# Mutating a nanobody against a PPC domain-containing protein

Target, a PPC domain-containing protein: MGRVVYARIAPNEDLVLGVEKLCLAEGFRNAFVRGALGSLVDACLGTRSGAFLQIRGPAVEIVSIAGEVRAQPDGSLRASLTGVVADTEGSVYGGPFIAGANPVCMTFEVTLEEWLPAEKPQAA

Starting nanobody, numbered sequentially along its chain: EVQLVESGGGLVQAGESLRLSCAASGSISEFMYVGWYRQPPGKQREGVAAITSDDRTDYAESVKGRFAISKANAKNTVYLQMNSLRPEDTAVYYCKVIYNLRSYWGQGTQVTVSS

Computed backbone of the complex, before any changes:
Amino acid sequence: MGRVVYARIAPNEDLVLGVEKLCLAEGFRNAFVRGALGSLVDACLGTRSGAFLQIRGPAVEIVSIAGEVRAQPDGSLRASLTGVVADTEGSVYGGPFIAGANPVCMTFEVTLEEWLPAEKPQAA
Amino acid sequence: EVQLVESGGGLVQAGESLRLSCAASGSISEFMYVGWYRQPPGKQREGVAAITSDDRTDYAESVKGRFAISKANAKNTVYLQMNSLRPEDTAVYYCKVIYNLRSYWGQGTQVTVSS
């Protein structure tokens, strides 16, 4: 079983980029996002049509979030996060979080689990 | 406070190019996010291009391959290069930045693409 860490993303940091930085700092090359608590200044989610949906703050609540961080061939990490948010009017929106467009409002607390690939992964 | 001024809009024919500029009153190296959004006539505002503080770019499918976002930190300016313009690209274009727990929007610049 890989390591599980509980960590915090500070205000003025982006949700997506912040999760990548936490994984880098912990030495995770691959991780799952197991749970999170927090709010965003604004939110921006992708749509099925490929557009960006802007969800205005000031305090967009993260209702749920899931996803993973994977090492890339160049050594960088990329997070793919999806979830559900609620605006101040109580409307609910779901989709992938657009990197850089989801700034943490006060705190964002996350549980990350290191993903350990199976021994000798098979080529497709 | 951040002030944003868009420029570079205008009337062009389909197939032509325009470059939009968004000049900021602060250092753009401090922005975690800069995005270009557009509002077509009678429709809701939609995001079309974004660039993060670590230079990751993202585009709406309708503009991939035709639009390119970039920034010039020394000029505190973000650009949107719009190539192969189509009539459906007609909209008011806005830049948005995220800085210090707030989002800031420009006043917009009109782009009109005639057939």
């Amino acid at each position: 079983m890989g390591r599980v860490v509980y960590a915090r993303i500070a205000p003025n940091e982006d949700l997506v980029l912040g999760v990548e930085k936490l994984c880098l700092a912990e030495g995770f090359r691959n991780a799952f996002v197991r749970g999170a608590l927090g709010s965003l200044v604004d939110a921006c989610l992708g749509t099925r049509s490929g557009a960006f949906l802007q969800i205005r703050g000031p305090a967009v609540e993260i209702v749920s979030i899931a996803g993973e961080v994977r090492a890339q061939p160049d050594g960088s990490l990329r997070a793919s996060l999806t979830g559900v948010v609620a605006d101040t009017e109580g409307s609910v929106y779901g989709g992938p979080f657009i990197a850089g467009a989801n700034p943490v409002c006060m705190t964002f607390e996350v549980t990350l689990e290191e993903w350990l690939p199976a021994e000798k992964p098979q080529a497709a | 406070e951040v002030q944003l001024v868009e420029s570079g809009g205008g009337l062009v024919q389909a197939g032509e190019s325009l470059r939009l500029s968004c000049a900021a009153s602060g250092s753009i190296s401090e922005f975690m996010y800069v995005g270009w959004y557009r509002q077509p006539p009678g429709k809701q505002r939609e995001g079309v291009a974004a660039i993060t503080s670590d230079d990751r770019t993202d585009y709406a499918e309708s503009v991939k391959g035709r639009f390119a976002i970039s920034k010039a930190n020394a000029k505190n300016t973000v650009y949107l290069q719009m190539n192969s313009l189509r009539p459906e690209d007609t909209a008011v274009y806005y830049c948005k930045v995220i800085y210090n727990l707030r989002s800031y929007w420009g006043q917009g610049t009109q782009v009109t693409v005639s057939s």

The structures and effects on binding described here all come from computation, not experiment.

## Y33Q+D54R+Y59S+N100S

Q: What happens when four of the binder's CDR residues take new polar side chains?

A: Predicted binding is weaker, so the parent sequence (the best design so far) stays. Y33 had rested on the target's G100 and A101, and binder N100 had hydrogen-bonded to target N12, while D54 and Y59 were peripheral. The variant cannot be placed reliably, and no single mutation can be blamed.

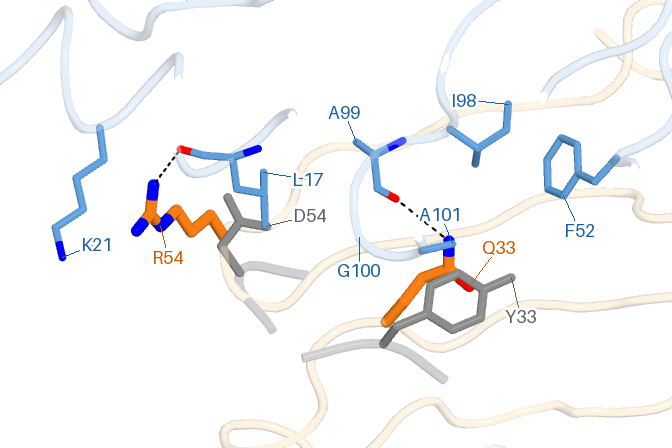
Y33Q and D54R near target L17, F52, G100 and A101, with old side chains gray, new ones orange and target residues blue. Here and below, any dashes link polar atoms that lie close in one sampled model; the description keeps to bonds found in a majority of the models.

## A50M+R56M+K96L+L101F

Q: How does the binder fare with more hydrophobic residues in CDR2 and CDR3?

A: This combination is predicted to impair binding. In the parent sequence, R56 and K96 form salt bridges with target E20 and D42, which methionine and leucine cannot do. A50 and L101 also grow, beside target F52 and N12 respectively. Lost charge pairs or crowding could be responsible, but the variant's position is too uncertain to tell.

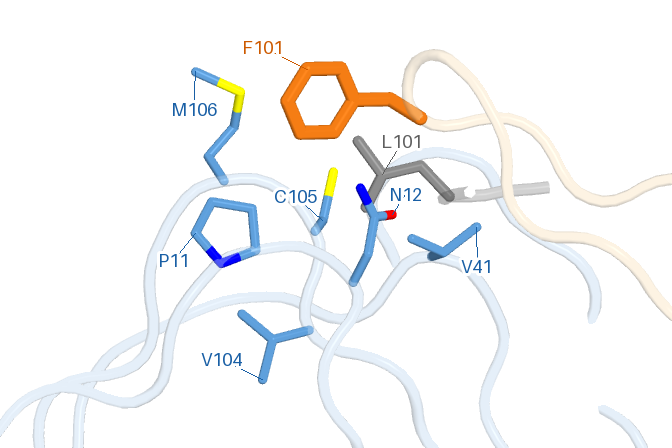
L101F near target P11, N12, V41 and C105.

## Y33E

Q: What does glutamate do in place of this CDR1 tyrosine?

A: Predicted binding is much weaker, with no dependable model of the complex. The tyrosine ring had covered target G100 and A101, loop residues that offer a flat surface and no positive charge. Glutamate probably covers them poorly and is costly to pull out of water.

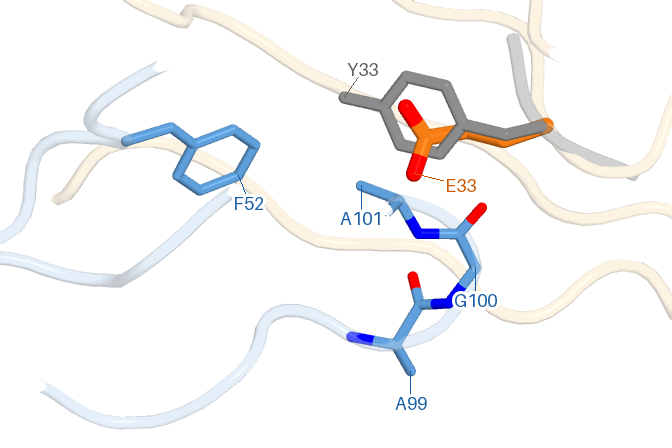
Y33E laid onto the earlier design's pose, near target F52, G100 and A101.

## Y33V+Y59S+N100H

Q: What about valine at binder position 33, alongside serine at 59 and histidine at 100?

A: The variant is predicted to impair binding greatly, and its placement is unresolved. Valine is nonpolar but may be too short to replace the ring on target G100 and A101. The hydrogen bond from binder N100 to target N12 is also at stake, so the cause remains open.

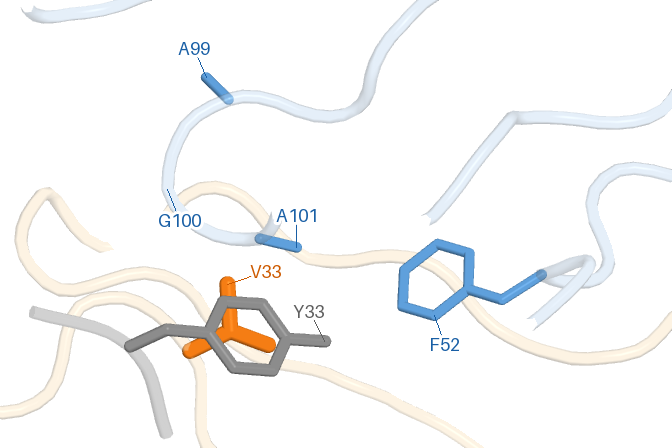
Y33V near target F52, A99, G100 and A101.

## Y33F+D58T+R102M

Q: How does phenylalanine at binder position 33 do when two charged residues also turn neutral?

A: Predicted binding is stronger, and this becomes the parent sequence. F33 lies on target G100 and A101 as tyrosine did, and T58 keeps the contact with target F52. R102 had only grazed target V41, and M102 has no lasting partner. Shedding a hydroxyl and a charge beside nonpolar surfaces may help, though the three mutations share the credit.

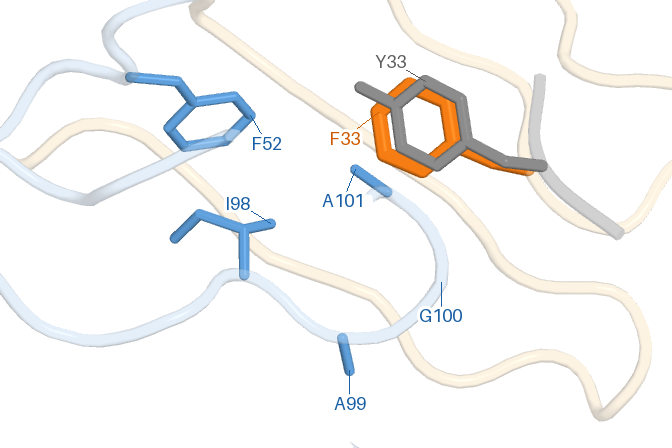
Y33F near target F52, A99, G100 and A101.

## M32Y+D54W+R56N+N100H

Q: What follows from new rings at binder positions 32, 54 and 100, plus asparagine at 56?

A: Predicted binding becomes much weaker, and no trustworthy arrangement emerges. Flexible M32 had fitted against target N12, E13, D14 and P103, and D54 had brushed target L17. Rigid rings may be awkward there, but the variant also gives up R56's salt bridge to target E20 and replaces a hydrogen-bond partner of target N12.

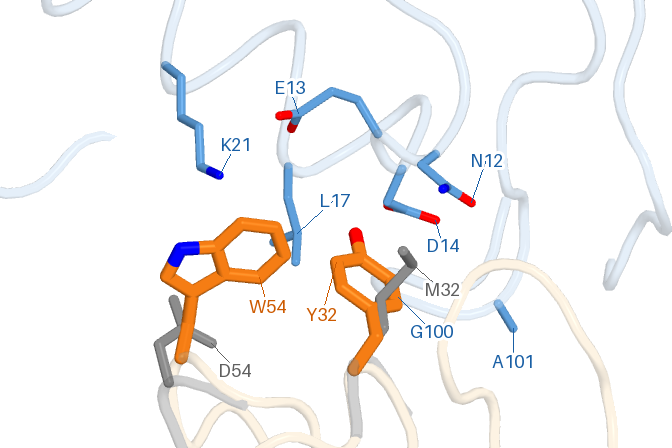
M32Y and D54W laid onto the earlier design's pose, near target N12, E13, D14 and L17.

## L101G

Q: What is the effect of removing this CDR3 side chain?

A: It is predicted to improve binding greatly, and the mutation is carried forward. Leucine had packed against target N12 and V41, with a backbone hydrogen bond to N12, whereas glycine only skims the area. Elsewhere, binder T52 and A60 gain contacts with target A99 and A51, although binder D54 nears the like-charged target E20.

The local contacts do not explain the gain. Glycine's small size and flexible backbone may let the whole nanobody settle more comfortably.

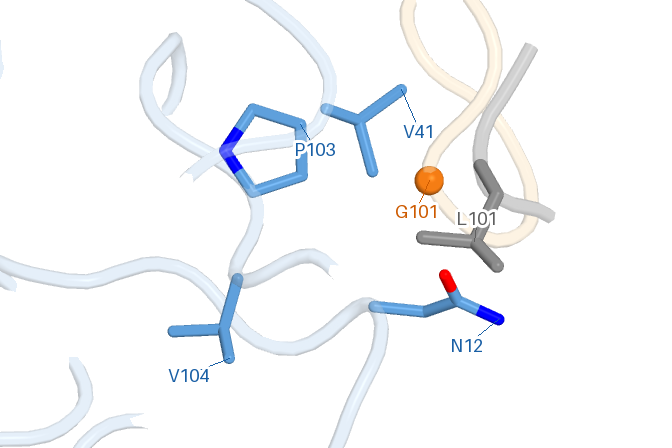
L101G near target N12, V41 and P103.

## R56E

Q: What does reversing the charge at this CDR2 position do?

A: Predicted binding is weaker, and arginine stays. R56 forms a salt bridge with E20 on a target helix while sitting close to the target's positive R78. Glutamate swaps these relationships, pairing with R78 and facing E20's negative charge. The E20 pairing seems the more valuable, perhaps because binder D54 already adds negative charge nearby. The contact with target A99 also disappears.

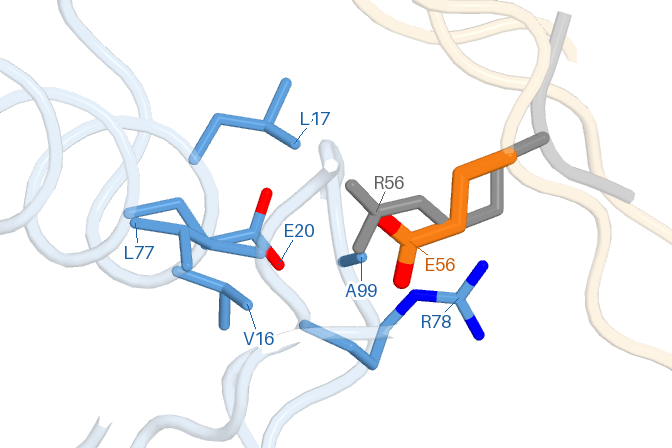
R56E near target L17, E20, R78 and A99.

## S29A+I98V+N100R

Q: How does the binder respond to trimming positions 29 and 98 and putting arginine at 100?

A: Predicted binding is essentially unchanged, so the parent sequence is kept. Position 29 has no steady partner either way. V98 meets target A101 and P103 more lightly than isoleucine did, and R100 loses the backbone hydrogen bond to target N12. These contacts may be dispensable, or offset by a new backbone hydrogen bond between binder E61 and target S49.

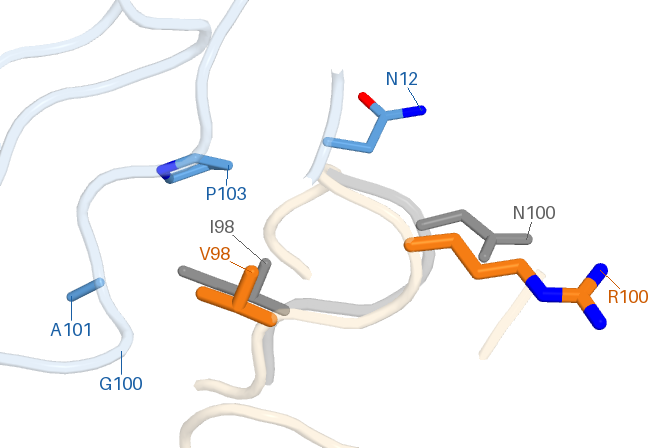
I98V and N100R near target N12, G100, A101 and P103.

## T52I+S53I+I98V+N100R

Q: What if the same CDR3 pair comes with two isoleucines in CDR2?

A: This is predicted to improve binding, and all four mutations join the parent sequence. T52 had touched target A99, while I52 spans both A99 and the helix residue L17, a natural match for a hydrophobic side chain. I53 brushes L17 too, where serine had no steady contact. Since I98V+N100R appeared in a neutral variant, the isoleucines are the likelier source of the gain, though neither is tested alone.

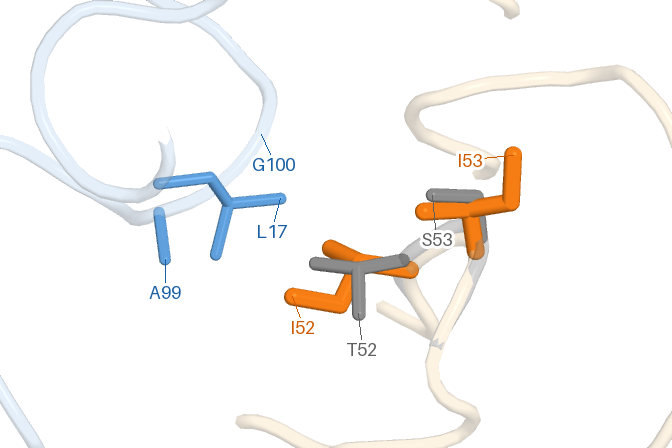
T52I and S53I near target L17, A99 and G100.

## F33Y+G101S+S103A

Q: What happens when binder positions 33 and 101 gain hydroxyls and 103 loses one?

A: Predicted binding is much weaker. Y33 covers the same target G100 and A101, and S101 adds hydrogen bonds to target N12, but A103 cannot keep serine's hydrogen bond to target D42. That loss, the returning tyrosine hydroxyl or the removal of glycine could each contribute. New hydrogen bonds are no guarantee of a better design.

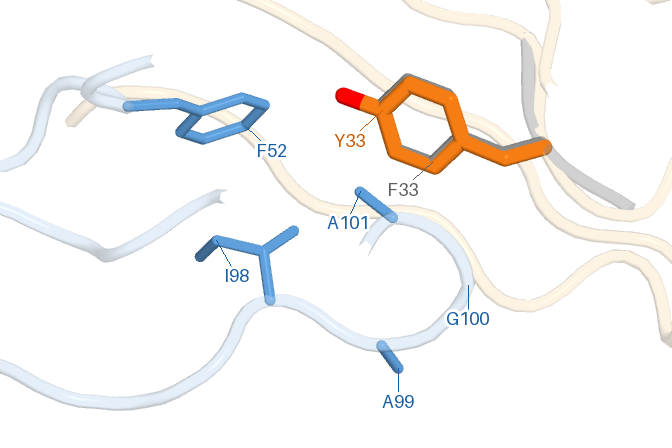
F33Y near target F52, A99, G100 and A101.

## A50H+R56I+T58E

Q: How do histidine, isoleucine and glutamate fare along CDR2?

A: They are predicted to impair binding severely, leaving the binder's position uncertain. A50 and T58 had both sat against F52 on a target strand, and larger, more polar residues may suit that ring poorly. Isoleucine also cannot replace R56's salt bridge to target E20.

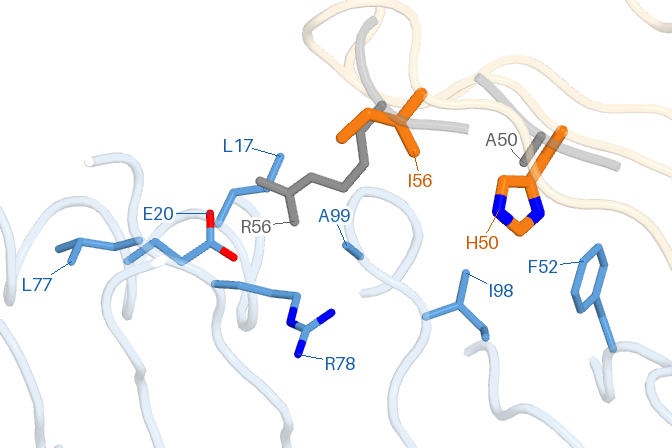
R56I and A50H near target E20, F52, R78 and A99.

## F33N+I53M+G101R+S103D

Q: What comes of changing all three CDRs, with two new charges in CDR3?

A: Predicted binding is far weaker, and the complex cannot be modelled with confidence. Asparagine removes the ring from target G100 and A101, arginine adds bulk near target N12, and methionine alters a light contact with target L17. D103 replaces a hydrogen-bond donor to target D42 with a like charge, which would plausibly repel it.

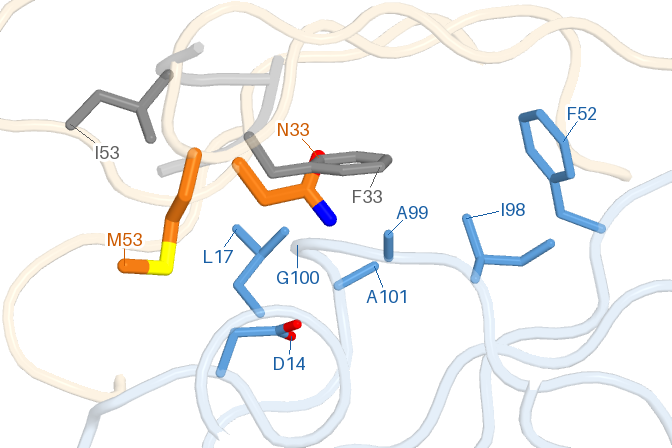
F33N and I53M near target L17, F52, G100 and A101.

## F33M+I53P+T58I

Q: What about methionine, proline and isoleucine, all nonpolar, at these binder positions?

A: The set is predicted to impair binding greatly, with no reliable placement. Methionine lacks the flat face that F33 presents to target G100 and A101. Proline could distort CDR2 near target L17, and isoleucine is bulkier than T58 against target F52. Their effects cannot be separated.

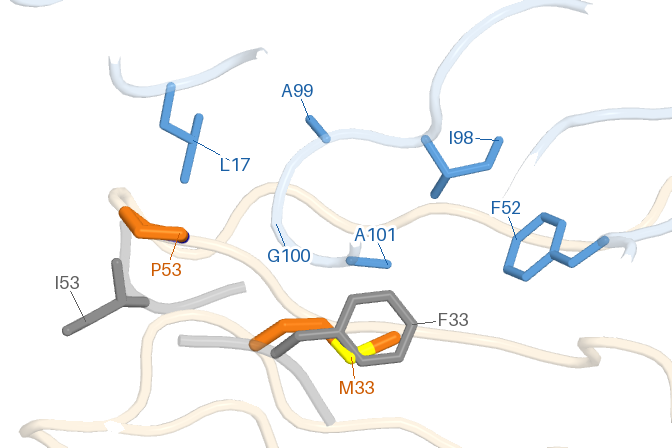
F33M and I53P near target L17, F52, G100 and A101.

## M32L+I52M+Y59N+R100H

Q: How does the binder take two hydrophobic swaps together with changes at 59 and 100?

A: Predicted binding is weaker. L32 keeps methionine's contacts with target D14, L17 and G100, and positions 59 and 100 remain marginal. The clearest difference is that M52 retains target A99 but loses L17, suggesting that isoleucine's branched shape fits this patch better.

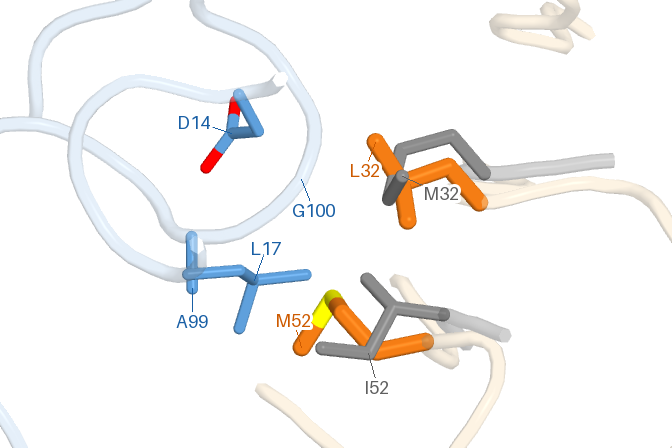
M32L and I52M near target D14, L17, A99 and G100.

## F33Q+R100N+G101L

Q: What happens when binder positions 100 and 101 revert and 33 becomes glutamine?

A: Predicted binding drops sharply, and the modelled placement is unreliable. R100 and G101 had only brushed the target around N12. Restoring leucine undoes a mutation that helped greatly on its own, while glutamine removes the ring from target G100 and A101. Both probably contribute.

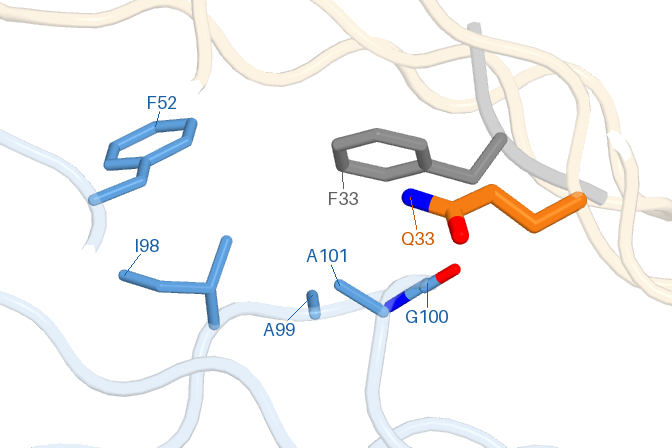
F33Q near target F52, A99, G100 and A101.

## M32F+F33M+Y59R

Q: What if the two CDR1 residues trade places and binder position 59 becomes arginine?

A: Much weaker binding is predicted. F32 lies against target N12, E13 and D14, without methionine's contacts to L17 and G100. M33 keeps target G100 but loses A101, and R59 stays peripheral. Despite some new contacts, binder I52 leaves target L17, and binder E46 and A60 leave target A51. The swap may shift the binder off its nonpolar footholds.

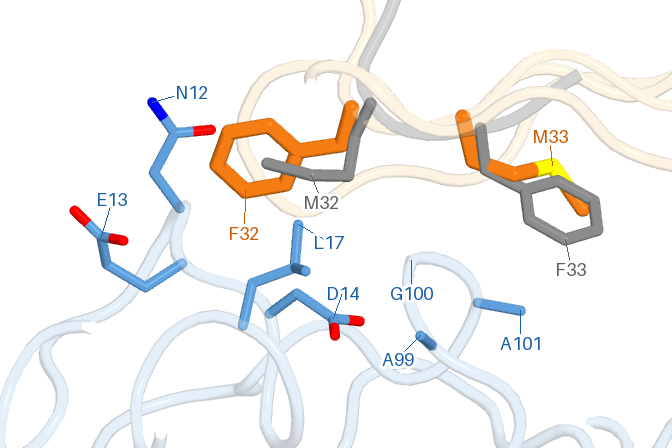
M32F and F33M near target N12, D14, L17, G100 and A101.

## F33L+R100Q+S103T

Q: How do leucine, glutamine and threonine perform at these CDR1 and CDR3 positions?

A: They are predicted to impair binding. The local contacts offer little explanation: L33 still covers target G100 and A101, Q100 grazes target N12, and T103 hydrogen-bonds to target D42. Farther away, the binder gains contacts with target C44 and G50 but loses packing on A51 and F52, hinting at a less favorable fit along that strand.

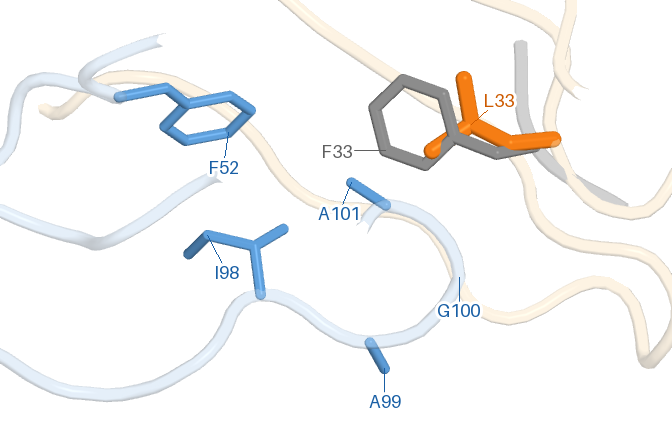
F33L near target F52, A99, G100 and A101.

## What this target wants from a binder

The best design carries Y33F+T52I+S53I+D58T+I98V+N100R+L101G+R102M. Its predicted binding is much stronger than the starting nanobody's, and its interface is modelled with confidence.

Final sequence: EVQLVESGGGLVQAGESLRLSCAASGSISEFMFVGWYRQPPGKQREGVAAIIIDDRTTYAESVKGRFAISKANAKNTVYLQMNSLRPEDTAVYYCKVVYRGMSYWGQGTQVTVSS

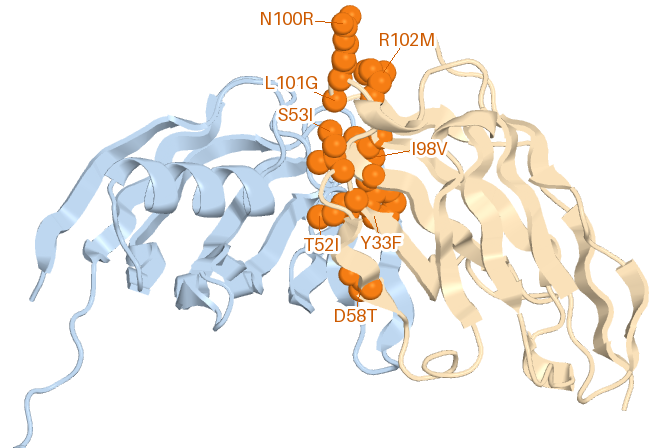
The final complex, with the target pale blue, the binder pale orange and side chains that differ from the start as orange spheres.

The predictions favor nonpolar cover for the target's A99–A101 loop and nearby L17: phenylalanine at binder position 33, flexible methionine at 32 and branched isoleucine at 52. Every variant lacking an aromatic ring at 33 fares worse, although only Y33E is tested alone.

Along the target's A51–Q54 strand, the favored design keeps small A50 and T58 against F52. The binder's framework contributes too, with Y37 and a G47 backbone hydrogen bond at target F52, E46 and A60 at target A51, and W105 at target Q54.

The favored polar contacts are binder R56 with target E20, binder S103 with target D42, and binder K96 with target Q54. At binder position 101, glycine gives the clearest single predicted gain despite making little contact.

The predictions argue against negative charge at binder positions 33 and 56, and against restoring a side chain at 101. Less directly, they discourage aromatic rings at 32, bulky polar residues beside target F52, and losing the hydrogen bond to target D42.